Substitution series of a minibinder against a Bacteroides nucleotidyltransferase domain-containing protein

Target sequence: MKYGLEEQTLQTIFLIFGKYPEVEEVILYGSRAKGNFKPFSDIDITLKGKISPETLLSINCAFSESSLPYLFDISIFNDLNNQNLIDHINRWGKVIYTAASTDISANQP

Starting binder sequence (86 residues): QLIRELVREMLAAGGGKAAKEAVIAELEEAAKGPSEELEELLFELLMEVHAFMQERPGEVSEDIPALFIEMRRFRKSQRDRRRALQ

Structure prediction before any mutation:
Amino acid sequence: MKYGLEEQTLQTIFLIFGKYPEVEEVILYGSRAKGNFKPFSDIDITLKGKISPETLLSINCAFSESSLPYLFDISIFNDLNNQNLIDHINRWGKVIYTAASTDISANQP
Amino acid sequence: QLIRELVREMLAAGGGKAAKEAVIAELEEAAKGPSEELEELLFELLMEVHAFMQERPGEVSEDIPALFIEMRRFRKSQRDRRRALQ
């Protein structure tokens, strides 16, 4: 179990993002990245890549249809304009998924 | 905890439209104000319903996934109201 999430939950998350090659990195932030989460805490994710609003909508729909019992908060990193949030992500963010085409390891649990 | 008992009775019965509606009615009453206790209860019940569905792929009454969706919506509403008060 990592970030308070079971391995099967992480694998489902990775499978969903793997269907969207525009997603280059998936970054977990917030309480789960800091380690001060509750079991019901949101899964706060920001995405790096050239991701269209249409693709982001499709990603949100895929998570809604997955029947996972968590609430997801998914954003595009380059669209963020709250500097305190950007600083938090830069300090505490954990890259949990990387597109395989980069030749750099590794989608880590 | 009436909500917890109603959900567990619905799962034991394998579904039921009336049972689902009873859970929703109790959730509507409990959700009149923001409550961290309700968010925690909903998460626990969502985990329980999720496990029930995972054990029975393609074999559950449609009322059970429908309840799951409604409970997740209630939880999101509670979370959003709590954040708005902050």
């Amino acid at each position: 179990m990592k970030y308070g999430l079971e391995e099967q939950t992480l694998q489902t998350i990775f499978l969903i993002f793997g269907k969207y090659p525009e997603v280059e990195e998936v970054i977990l932030y917030g309480s789960r990245a800091k380690g001060n989460f509750k079991p019901f805490s949101d899964i706060d994710i920001t995405l790096k890549g050239k991701i269209s609003p249409e693709t982001l909508l499709s990603i949100n729909c895929a998570f809604s249809e997955s029947s996972l019992p968590y609430l997801f908060d998914i954003s595009i990193f380059n669209d963020l304009n709250n500097q305190n949030l950007i600083d938090h992500i830069n300090r505490w963010g954990k890259v949990i998924y990387t597109a395989a085409s980069t030749d750099i390891s590794a989608n880590q649990p | 905890q009436l909500i917890r008992e109603l959900v567990r009775e619905m799962l034991a019965a394998g579904g039921g439209k009336a049972a689902k509606e009873a859970v929703i009615a109790e959730l509507e009453e409990a959700a009149k104000g923001p409550s961290e206790e309700l968010e925690e209860l909903l998460f626990e019940l969502l985990m329980e319903v999720h496990a029930f569905m995972q054990e029975r792929p393609g074999e559950v009454s449609e009322d059970i996934p429908a309840l799951f969706i409604e409970m997740r919506r209630f939880r999101k509403s509670q979370r959003d109201r709590r954040r708005a008060l902050q």

The site on the target, a nucleotidyltransferase domain-containing protein from Bacteroides, lies mainly on two loops. One carries K38, P39, F40 and D42, and the other runs from S66 to L71, flanked by S64 in a helix and D73 in a strand. The binder presents helices 3 and 4 to this surface.

All structures and binding outcomes described here are computed predictions, not measurements. Each mutant is made from, and compared with, the best design so far, called the incumbent. Substitutions are always in the binder.

Mutant 1 combines L46F in helix 3 with R79H in helix 4 and ranks far lower than the starting design. Binder L46 originally rests on target P69, while R79 lies against target L71 and forms a salt bridge with D42. The mutant cannot be placed reliably on the target, and the effects of the two substitutions cannot be separated.

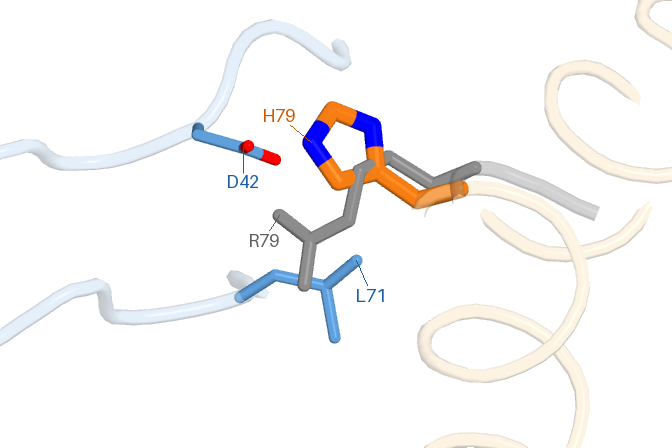
R79H is shown with target D42 and L71, with the old side chain gray, the new one orange and target residues blue. Each close-up shows one of several predicted models, with close polar atoms joined by dashes; a bond that most other predictions lack is treated as absent in the text.

Mutant 2, E21D in helix 2, ranks about level with the incumbent and is not retained. Neither acidic side chain makes lasting contact with the target, which is consistent with this outcome.

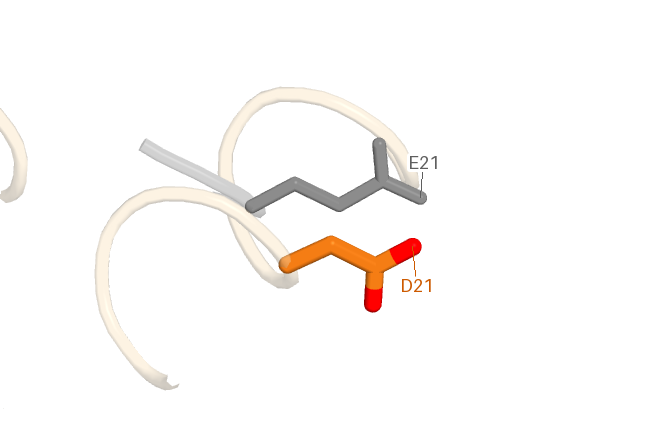
E21D is shown with no target residue near enough to draw.

Mutant 3, R75Y in helix 4, is predicted to weaken binding. The arginine hydrogen-bonds to the backbone of target F40 and lies against F40 and L71. Tyrosine probably cannot reproduce that flexible, charged donor, although the mutant's binding mode is too uncertain to inspect.

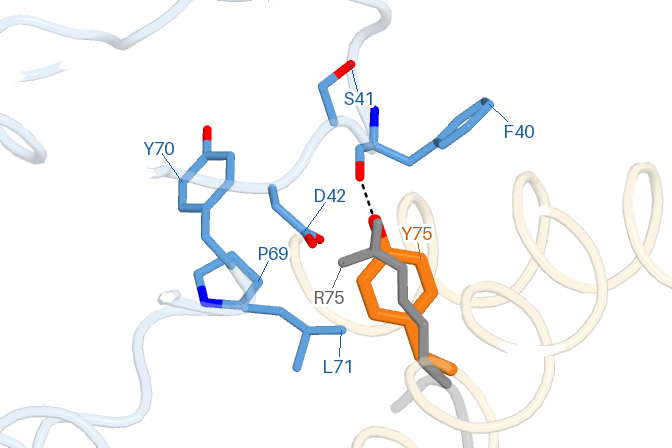
R75Y is shown among target F40, S41, D42, P69, Y70 and L71.

Mutant 4 carries F68T and R72L, both in helix 4, and comes out behind in the prediction. In the incumbent, binder F68 covers target S67 and P69, and R72 hydrogen-bonds to the backbone of target S64 and L68. Threonine offers less nonpolar surface and leucine has no side-chain donor. Either could matter, but no dependable arrangement of the complex emerges.

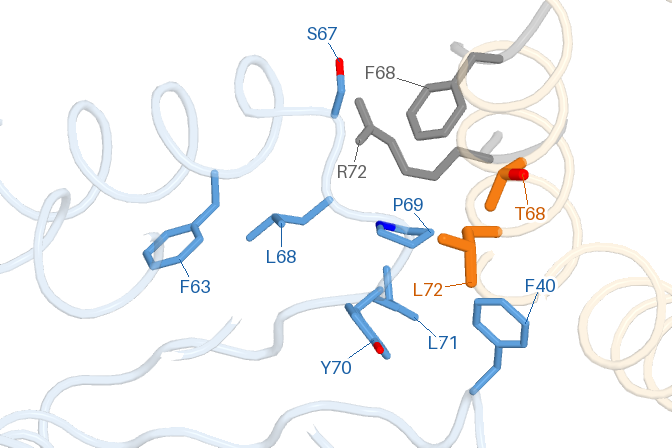
F68T and R72L are shown with target F40, F63 and S67 through L71.

Mutant 5 has R72G alone and is inferior by the score, with its placement uncertain. Glycine removes the side chain that bonds to the target backbone and touches target S64 and L71. That loss is a likely cause, though glycine may also loosen helix 4.

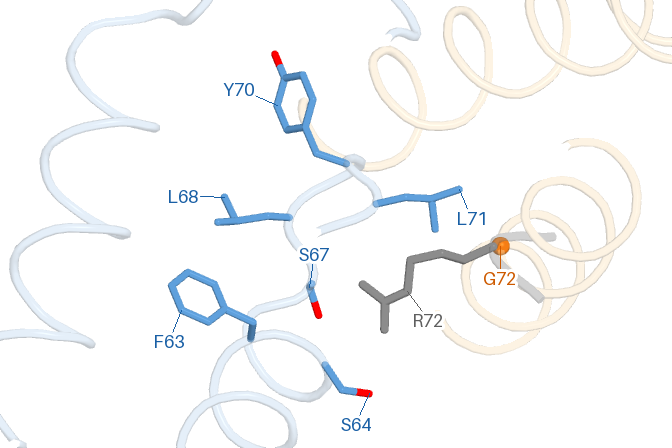
R72G is shown near target F63, S64, S67, L68, Y70 and L71.

Mutant 6, F43G in helix 3, comes out far ahead in the prediction and becomes the incumbent. The phenylalanine contacts target P39, F40 and Y70, whereas glycine only grazes F40. However, binder E44 now reaches target F40, and binder M47 gains P39 and F40. Binder E36 loses its salt bridge to target K38, and both E36 and R75 lose their packing against F40. The bulky ring may have kept its neighbours from settling against this loop.

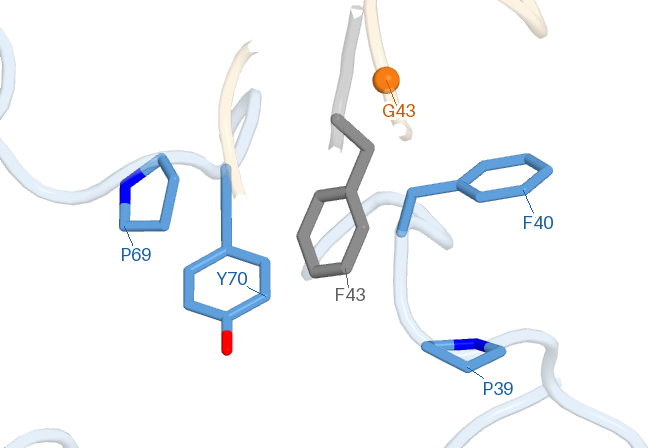
F43G is shown with target P39, F40, P69 and Y70.

Mutant 7 adds F68M and R75E to this background and ranks far lower, with no reliable placement. In the incumbent, binder F68 lies on target S67 and P69, and R75 now pairs with target D42 while bonding to the F40 backbone. Glutamate would be expected to repel D42, but a contribution from methionine cannot be excluded.

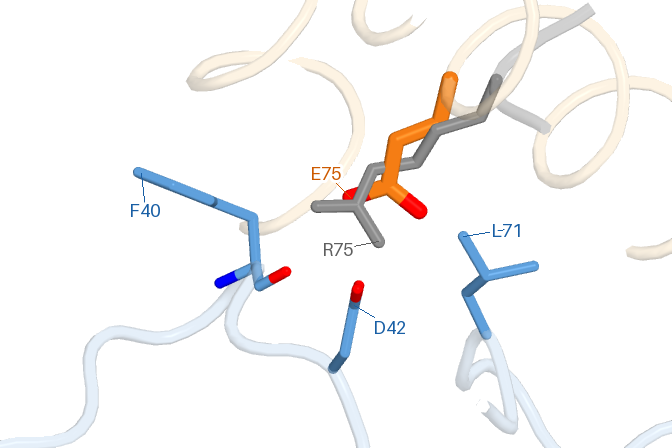
R75E is shown beside target F40, D42 and L71.

Mutant 8, G43V, is predicted to weaken binding greatly. Valine contacts target F40 more fully than glycine does, but binder E40 and E44 lose that ring, and M47 loses target P39. Even a modest branched side chain appears to obstruct the close approach of helix 3.

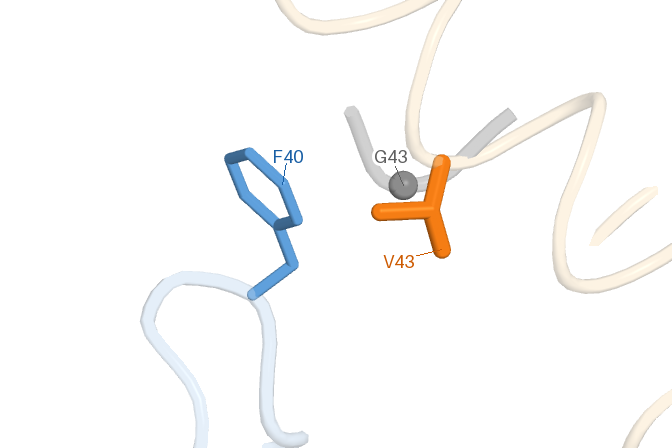
G43V is shown next to target F40.

With H50M in helix 3, mutant 9 falls far behind in the prediction. Methionine keeps the histidine's contact with target P69 but not its hydrogen bond to the backbone of target S67. The cost may reflect the missing bond, the exchange of a compact ring for a flexible chain, or both.

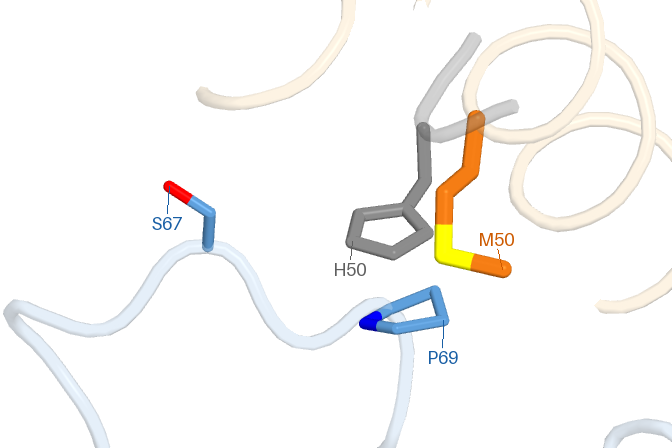
H50M is shown with target S67 and P69.

Mutant 10, M47Y in helix 3, is far inferior by the score. Methionine spans both target loops, touching P39, F40 and P69, while tyrosine only brushes target E6, P69 and Y70. A rigid ring seems unable to fit where the flexible chain lies.

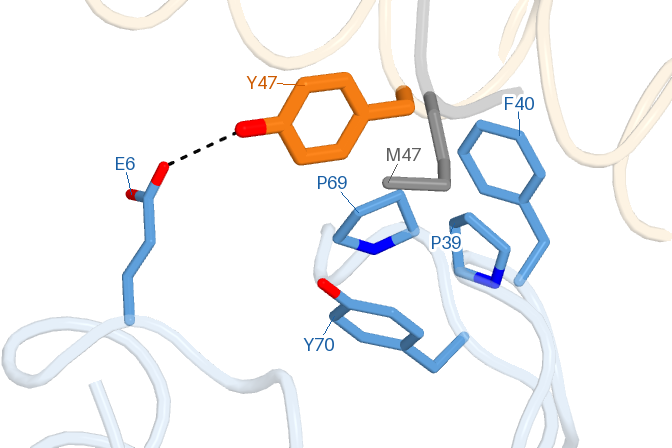
M47Y is shown among target E6, P39, F40, P69 and Y70.

Mutant 11 pairs E40N in helix 3 with R75K and roughly ties with the incumbent, which is kept. Asparagine stays on target F40 but gives up the glutamate's salt bridge to K38. Lysine loses the arginine's bond to the target F40 backbone yet retains the D42 salt bridge and L71 contact. The retained interactions may be the more important ones, unless the substitutions offset each other.

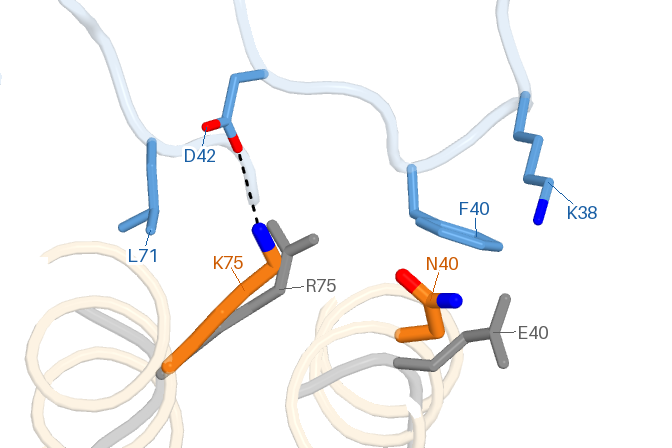
E40N and R75K are shown with target K38, F40, D42 and L71.

Mutant 12, M47K, ranks far lower. Lysine retains the methionine's contact with target P69 but loses P39 and F40. Taken with the tyrosine result, this suggests that the space between the loops suits a side chain that is both flexible and nonpolar.

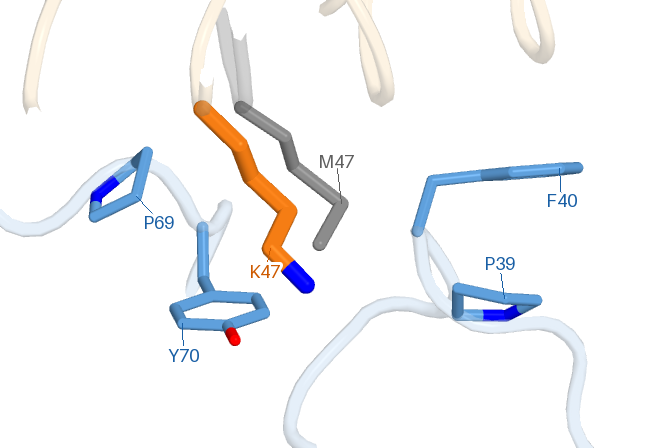
M47K is shown near target P39, F40, P69 and Y70.

Mutant 13 combines E44R in helix 3 with R72K and is predicted to strengthen binding, so both are carried forward. Binder R44 lies on target F40, as the glutamate did. K72 loses the arginine's contact with target L71 but keeps the backbone hydrogen bonds to target S64 and L68 and adds others to F63 and S66. Binder L46 also regains target P69. The compact ammonium group plausibly suits the carbonyls clustered where the target helix ends, but neither substitution is tested alone.

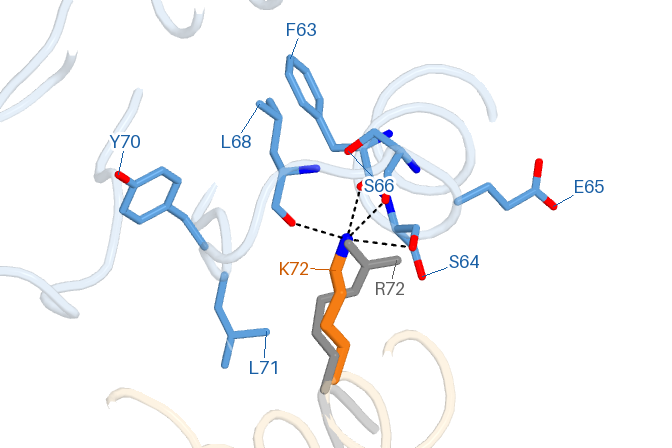
R72K is shown with target F63 through S66, L68, Y70 and L71.

Mutant 14, F68N, comes out behind the new incumbent in the prediction. Binder F68 lies across target S67, L68 and P69, whereas asparagine holds no persistent contact. A short polar side chain probably cannot cover this stretch of loop.

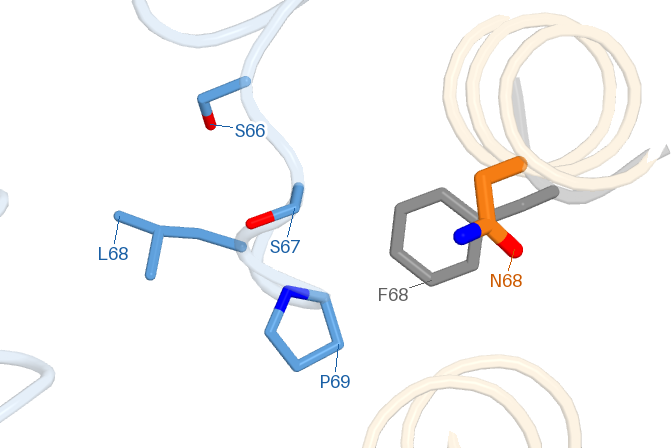
F68N is shown opposite target S66, S67, L68 and P69.

Mutant 15, F68L, ranks higher and becomes the incumbent. Leucine keeps the contacts with target S67 and P69, though not with target L68. Binder K72 gains contact with P69, while H50 loses its hydrogen bond to S67, which therefore appears dispensable in this background. A smaller side chain that is still nonpolar may let the loop sit more snugly.

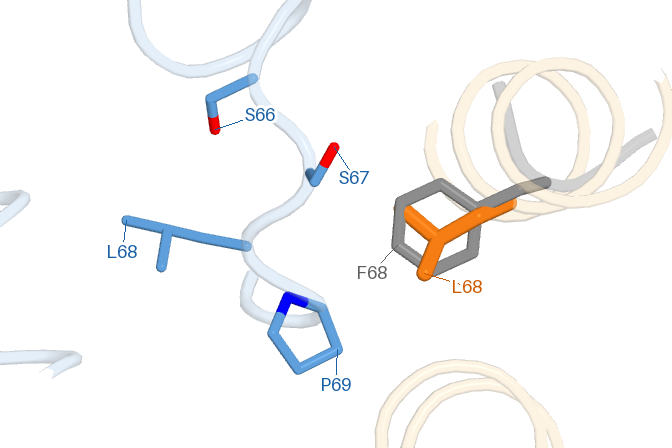
F68L is shown opposite target S66, S67, L68 and P69.

Mutant 16, R83F near the end of helix 4, is inferior by the score. Arginine forms salt bridges with target D42 and D73, and phenylalanine finds no stable partner. This acidic patch appears to favor a positive charge.

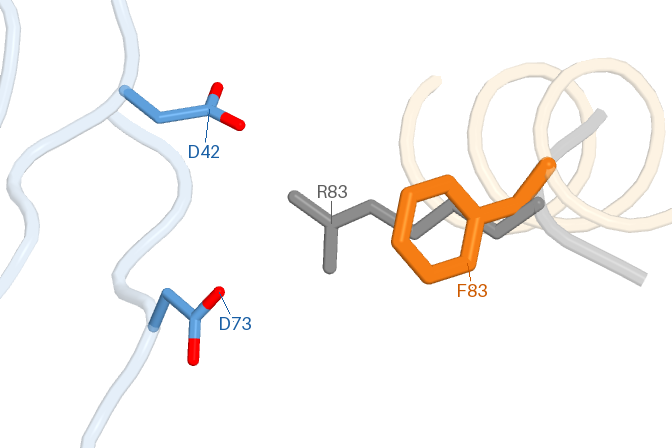
R83F is shown with target D42 and D73.

Mutant 17 introduces G43V into the current incumbent and ranks far lower. Valine presses on target F40, which glycine scarcely reaches, and binder R44 loses its contact with that ring. As in mutant 8, packing at position 43 seems to come at its neighbours' expense.

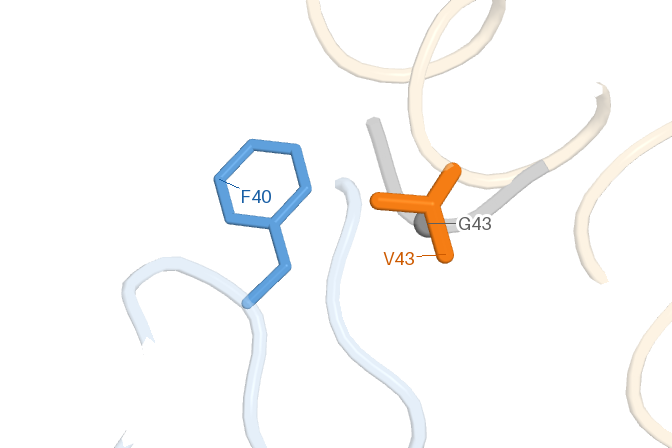
G43V is shown beside target F40.

The best design overall is mutant 15, which carries F43G, E44R, F68L and R72K. It ranks far higher than the starting design, and its interface is predicted with confidence.

Final binder sequence: QLIRELVREMLAAGGGKAAKEAVIAELEEAAKGPSEELEELLGRLLMEVHAFMQERPGEVSEDIPALLIEMKRFRKSQRDRRRALQ

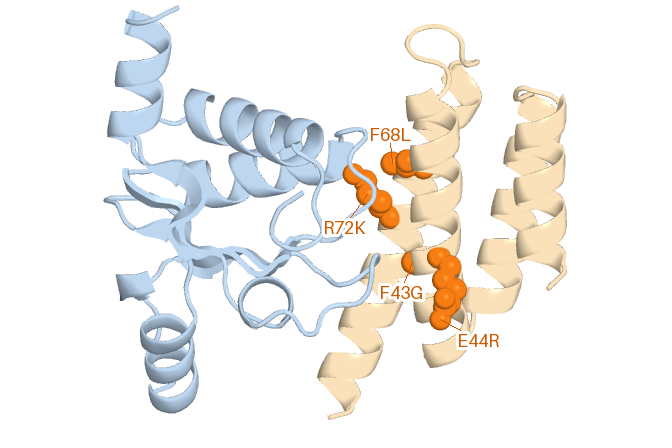
The final complex is shown with the target pale blue, the binder pale orange and the side chains that differ from the start as orange spheres.

On binder helix 3, the predictions favor a close fit against target F40 and P69. Glycine at position 43 appears to make room for residues 40, 44 and 47 to contact F40. Methionine at 47 bridges the two loops, and histidine at 50 rests on P69. Phenylalanine or valine at 43, tyrosine or lysine at 47, and methionine at 50 are all strongly disfavored.

On binder helix 4, the predictions favor a medium-sized nonpolar residue at 68, with leucine ahead of phenylalanine and asparagine behind both, followed by a row of positive side chains. Lysine at 72, assessed only together with R44, donates hydrogen bonds to the target backbone. R75, R79 and R83 pair with target D42, and R83 also with D73, while R75, K76 and R79 lie against target L71. Uncharged or acidic replacements at 72, 75, 79 and 83 are best avoided, although the evidence for position 79 and for charge reversal comes only from double mutants.